Design review of a minibinder against toxin YpjF

The starting design is a helical minibinder of 63 residues that lays its second and third helices against toxin YpjF from Escherichia coli.

Target sequence: MNTLPATISQAAKPCLSPVAVWQMLLTRLLEQHYGLTLNDTPFSDETVIKEHIDAGITLADAVNFLVEKYELVRIDHRGFSWQQQSPYISVVDILRARRSTGLLKTNVK

Starting design: SIFASFLAALRSSLDSLSPGEAEDAAAEMLSDFLDKNGIDDDDDIDYLIYAVSKIVEAAKKKQ

Structure prediction before any mutation:
């Protein structure tokens, strides 16, 4: 009947599907850097997300495809003129999004 | 320092990975390192995020 004390350990490190992780990070990245919602993009469709994951496309590349195609501009340029700041998502942006969504430091208290 | 040791191990681990693999692997390795060592200081985490991002960028360019 009793199956898993290990369930408590897993609760400290959430078991999220790759699609769920992409949904969380895309939502954060689009909102913070471009003022868009997930529903403003093809990534509102989970099948589209899954296709990108299965193709081995990185999260940064997926966002940067949208940036290139729709000529998106960053809304969060700090410390420099917006003309000198890249419109693209970098690995730093990905890691910071993971931090703010709880996907980097996972065993909080 | 454990930060320098971690970053060196990360660099070695990413050398043979594709760009897509490197991004995900680095995020997992950083997360594991932070959790296992109880690193909570915001300045330390900011430093590590930046340092890891540079290692991943270099690995992506080599591929």
């Amino acid at each position: 009947m009793n199956t898993l004390p290990a369930t408590i350990s897993q609760a400290a490190k959430p078991c999220l599907s790759p699609v769920a992780v992409w949904q969380m990070l895309l939502t954060r990245l689009l909102e913070q850097h471009y003022g868009l919602t997930l529903n403003d993009t093809p990534f509102s469709d989970e099948t589209v997300i899954k296709e990108h994951i299965d193709a081995g496309i990185t999260l940064a590349d997926a966002v940067n495809f949208l940036v290139e195609k729709y000529e998106l501009v960053r809304i969060d340029h700090r410390g420099f003129s917006w003309q000198q700041q890249s419109p693209y998502i970098s690995v730093v942006d990905i890691l910071r999004a993971r931090r703010s969504t709880g996907l980097l430091k996972t065993n909080v208290k | 320092s454990i930060f320098a040791s971690f970053l060196a191990a990360l660099r070695s681990s990413l050398d043979s990975l594709s760009p897509g693999e490197a991004e995900d692997a680095a995020a997992e390795m950083l997360s594991d390192f932070l959790d296992k060592n109880g690193i909570d200081d915001d300045d330390d985490i900011d430093y590590l995020i930046y340092a890891v991002s540079k290692i991943v960028e270099a690995a992506k360019k080599k591929q």

On helix 3, I49, V52, S53 and V56 cover a nonpolar patch around target V91, V92 and L95, while D42, I45 and D46 surround target R99. On helix 2, L30, S31 and L34 gather around target L104. Residues belong to the binder unless marked as the target's, and the parent is the best design so far. All structures and outcomes here are computed, and none is confirmed by experiment.

1. Once D35->E, D41->S and S53->A are introduced, the predicted interaction probably weakens. D35 on helix 2 hydrogen-bonds to target T106, whereas the longer E35 only grazes target K105. S41 in the loop adds little, and A53 keeps the serine's contacts with target V91 and V92. Elsewhere, D40 loses its salt bridge to target K105 and S31 its hydrogen bond to the target L104 backbone. These polar losses may outweigh the gains, but no single mutation can be blamed.

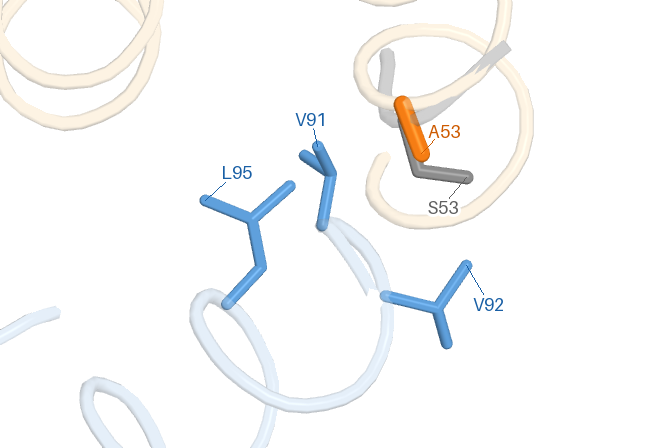
S53->A beside target V91, V92 and L95, with the old side chain gray, the new one orange and target residues blue. Each close-up shows one of several predicted models, with close polar atoms joined by dashes; only those that persist from model to model count as bonds in the text.

2. The G20->A variant shows essentially unchanged predicted binding. Glycine, early in helix 2, only brushes target G56 and T58, and the added methyl group settles against target G56. That small contact brings no clear advantage in this parent, which is retained.

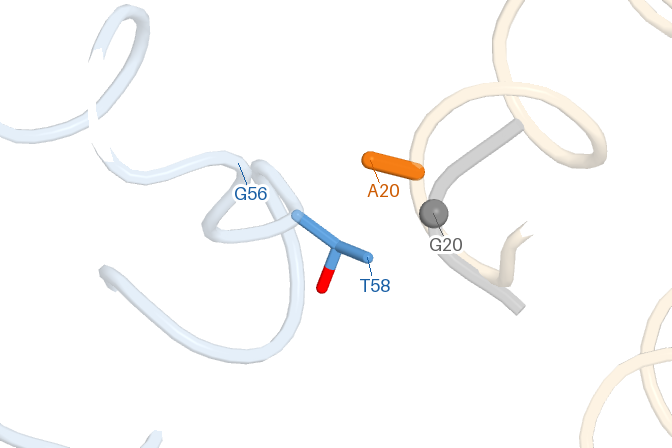
G20->A beside target G56 and T58.

3. Applied together, D35->E, D40->E and Y50->V are predicted to be detrimental, though with some doubt. E35 rests against target T106 without the aspartate's hydrogen bonds, and E40 loses the loop's salt bridge to target K105. Position 50 on helix 3 is marginal with either residue. Both acidic mutations preserve charge, so altered reach may be the cost.

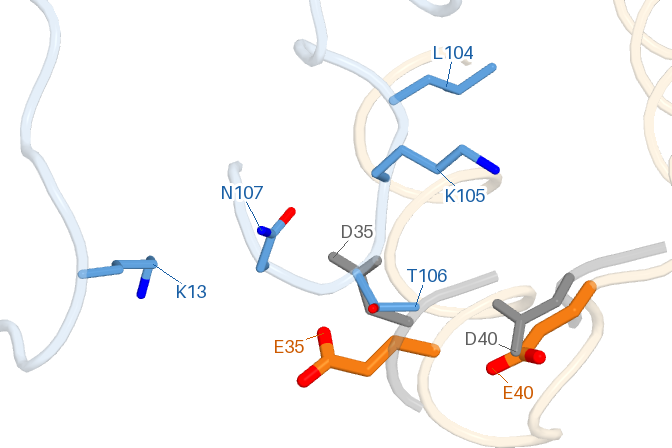
D35->E and D40->E near target K105, T106 and N107.

4. For predicted binding, I39->Y is strongly detrimental. This loop residue hardly meets the target, skimming target K105 as isoleucine and target T106 as tyrosine, so its own contacts do not explain the drop. D35 loses its hydrogen bonds to target T106, which suggests that the ring disturbs the neighboring end of helix 2.

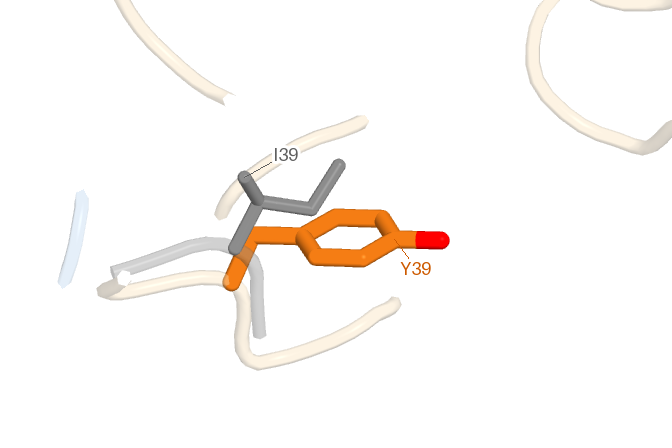
I39->Y, with no target residue close enough to be drawn.

5. L30->I, I45->W and I49->N render the binder less potent in the prediction, and it adopts a different pose. In the parent, I49 lies among target L95, R96, R99 and L104; the polar N49 instead hydrogen-bonds to target S90 and D93. Position 30 leaves target L104 for target V92 and L95, and position 45 leaves target R99 for target V92 and R96. Losing a central nonpolar side chain is a plausible cause, although it is not tested alone.

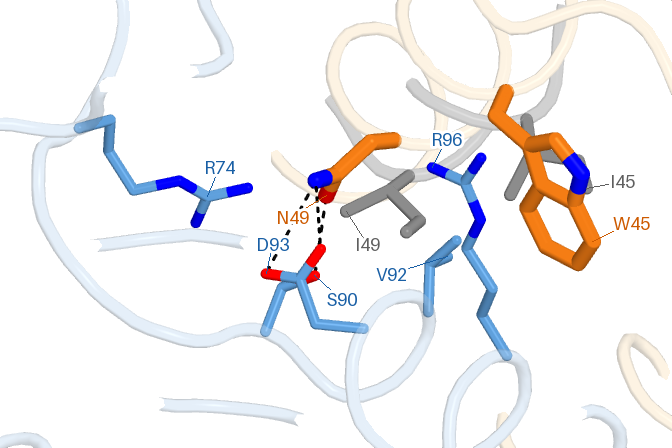
I49->N and I45->W near target S90, V92, D93 and R96, with the old binder laid onto the new pose.

6. L30->K, I45->W and S53->V are expected to leave the binder holding the target far less tightly. The complex cannot be placed reliably, so there are no new contacts to interpret. Judging from the parent, lysine would bring a charge against target L104, while tryptophan could crowd target R99 and valine could crowd target V91 and V92.

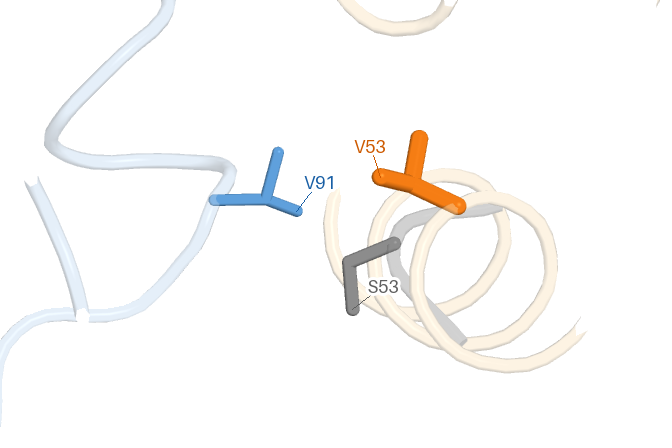
S53->V near target V91, with the old binder laid onto the new pose.

7. Once D24->Q, D42->W and I45->Y are introduced, the modelled interaction weakens sharply, again without a trustworthy pose. D24 has only a faint contact with target R98 in the parent, but D42 forms a salt bridge with target R99 and I45 lies against that same arginine. Aromatic residues here remove a charge partner and add bulk, which may be more than the site accommodates.

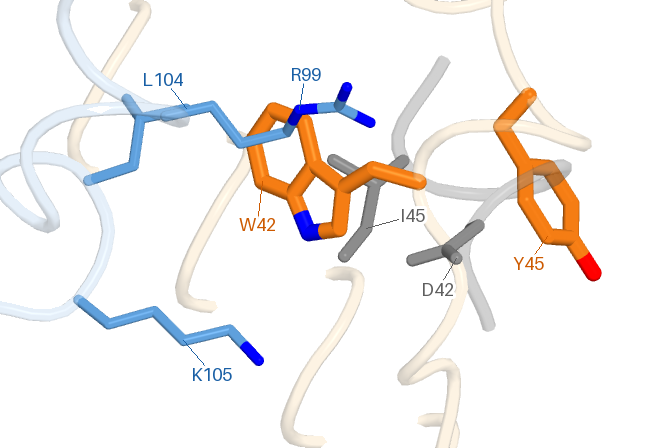
D42->W and I45->Y near target R99, L104 and K105.

8. The variant with D42->Q, I45->Y and Y50->M shows far poorer predicted binding. Q42 reduces the salt bridge with target R99 to a hydrogen bond. Y45 keeps that arginine and reaches target T106 and the backbone of target K105, while M50 finds target W82. Despite these additions, L30 loses its packing and S31 its hydrogen bond at target L104. Every variant with an aromatic residue at 45 fares worse, suggesting a size limit, though each carries other mutations.

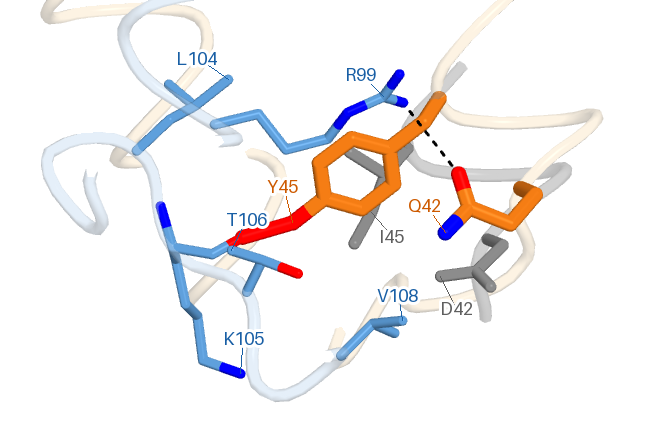
I45->Y and D42->Q near target R99, L104, K105 and T106.

9. Applied together, A27->G, D35->E and K60->R are predicted to be beneficial, and this variant becomes the parent. Late in helix 3, R60 forms a salt bridge with target D61, which lysine only approached. G27 gives up alanine's packing against target R98, possibly letting helix 2 settle differently: E23 now hydrogen-bonds to the backbone of target L59, and G20 to that of target G56. E35 trades the bonds to target T106 for packing and a backbone-to-backbone hydrogen bond with target K105. D35->E also appears in two probably poorer variants, so the credit belongs to the combination.

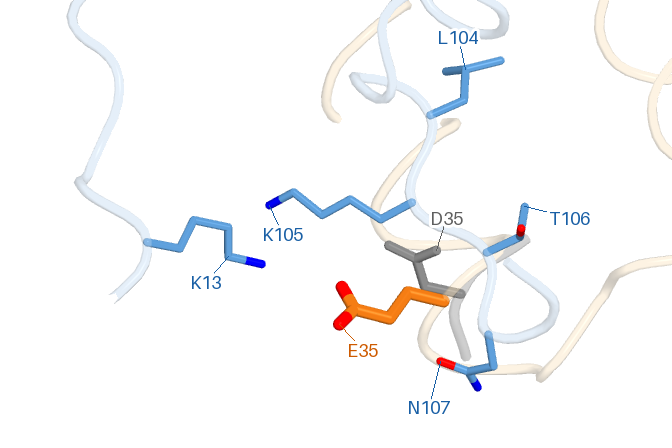
D35->E near target L104, K105, T106 and N107.

10. For predicted binding, G20->A is beneficial, and it is carried forward. Alanine rests against target G56 and T58, replacing glycine's backbone hydrogen bond to target G56. The same mutation is neutral in variant 2, so the intervening mutations may position helix 2 where a methyl group is useful.

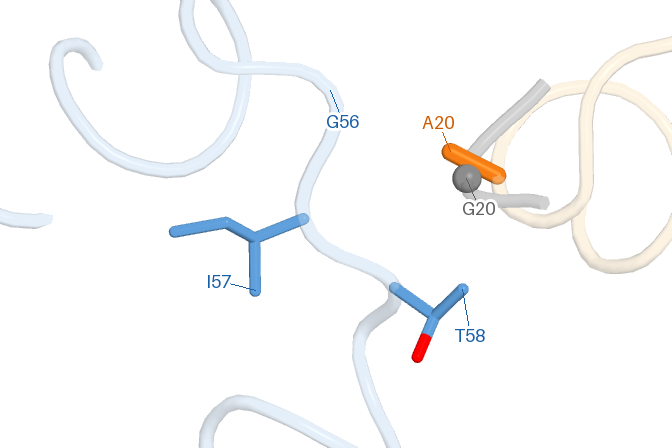
G20->A beside target G56, I57 and T58.

11. L30->Y renders the binder far less potent in the prediction. Leucine sits against target L104; tyrosine keeps that contact and adds packing and a backbone hydrogen bond at target L95. However, the pose shifts, and S31 loses its hydrogen bonds to the backbone of target L103 and K105. The ring appears too large to fit without displacing its neighbors.

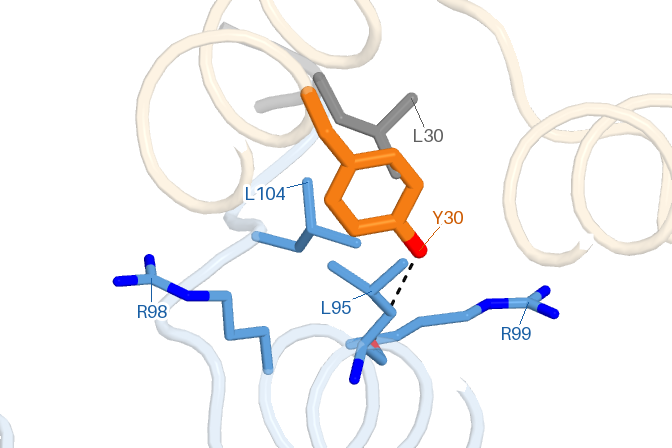
L30->Y among target L95, R98, R99 and L104.

12. P19->D, K36->E and K62->R are expected to leave the binder holding the target about as tightly, and the parent stays. Position 19 only skims target T58 with either residue, and positions 36 and 62 make no lasting contact before or after. These charge and side-chain changes probably lie too far toward the edge to matter.

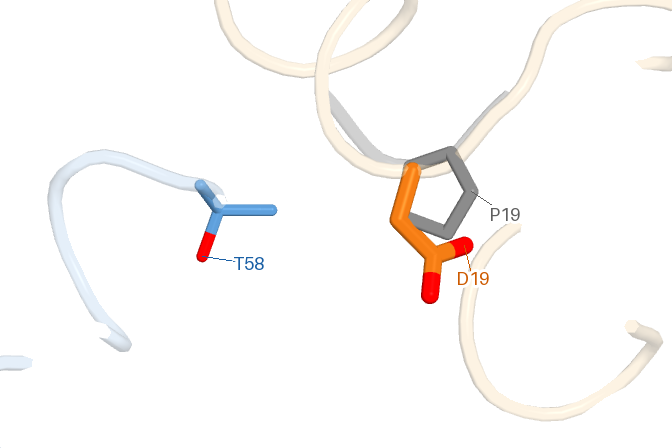
P19->D beside target T58.

13. Once I2->L, D24->Y and A58->E are introduced, the predicted interaction strengthens slightly, and all three pass into the parent. Where D24 only grazes target R98, Y24 reaches from helix 2 to the nonpolar target residues P18 and V21. E28 also gains a salt bridge with target R98. L2 and E58 have no stable target contact, so tyrosine is the likeliest contributor, though no variant isolates it.

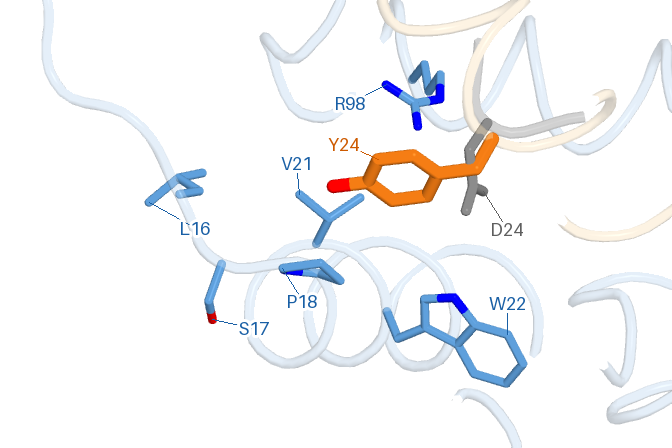
D24->Y near target P18, V21, W22 and R98.

14. The D46->Q variant shows about the same predicted binding and is not kept. The salt bridge from helix 3 to target R99 dwindles to a glancing contact. It seems dispensable here, perhaps because D42 still pairs with that arginine.

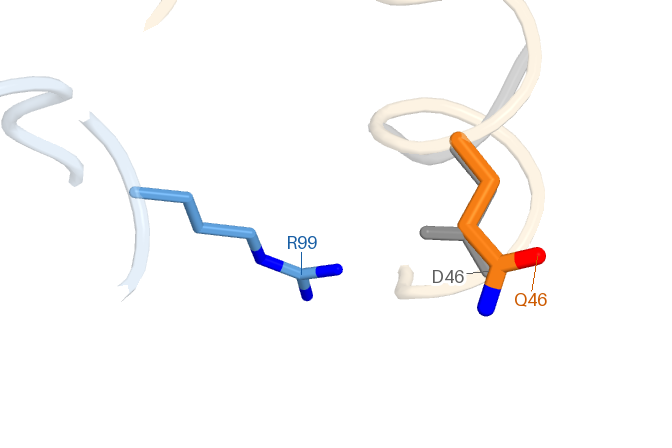
D46->Q beside target R99.

15. Applied alone, P19->D is predicted to be neutral, and the parent stays. Both residues make only a faint contact with target T58, and contact changes around E35, I49 and Y50 have no clear net effect. This agrees with variant 12 in suggesting a tolerant position.

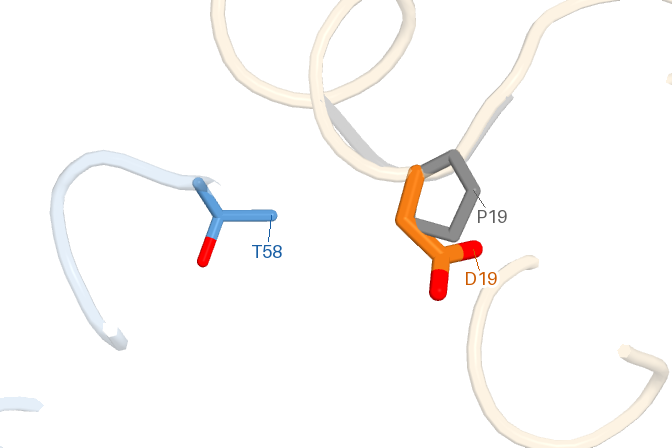
P19->D next to target T58.

The best design is variant 13, which is predicted to bind far better than the start and has a confidently modelled interface. It carries I2->L, G20->A, D24->Y, A27->G, D35->E, A58->E and K60->R.

Final design: SLFASFLAALRSSLDSLSPAEAEYAAGEMLSDFLEKNGIDDDDDIDYLIYAVSKIVEEARKKQ

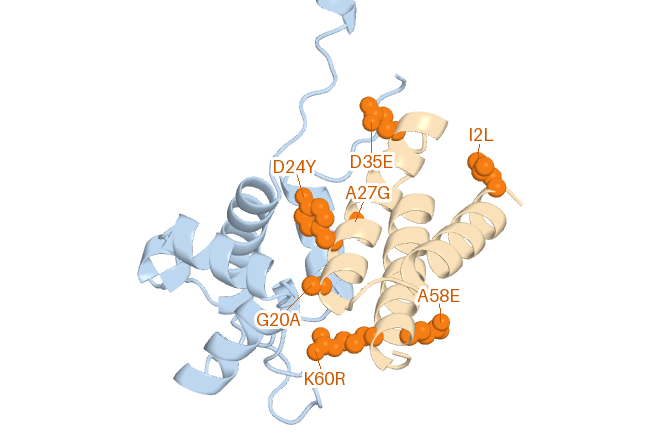
The whole final complex, with the target pale blue, the binder pale orange and side chains that differ from the start as orange spheres.

The predictions favor a core of medium-sized aliphatic side chains: L30 and L34 against target L104, I45 against target R99, and I49, V52 and V56 across target L95 and V91. Around this core, E23, S31 and E35 hydrogen-bond to the target backbone, while E28, D42 and R60 offer opposite charges to target R98, R99 and D61, respectively. A second acid for target R99, at position 46, appears optional. G27, E35 and R60 are favored as a set, alanine at 20 helps once they are present, and an aromatic residue at 24 may add a little at target P18 and V21.

The predictions disfavor tyrosine at 30 or 39. On the weaker evidence of combined mutations, they also disfavor aromatic residues at 45, a charge at 30, a polar residue at 49 and loss of the acid at 42. Added bulk is best kept to the rim, since in the core its new contacts tend to come at the expense of existing ones.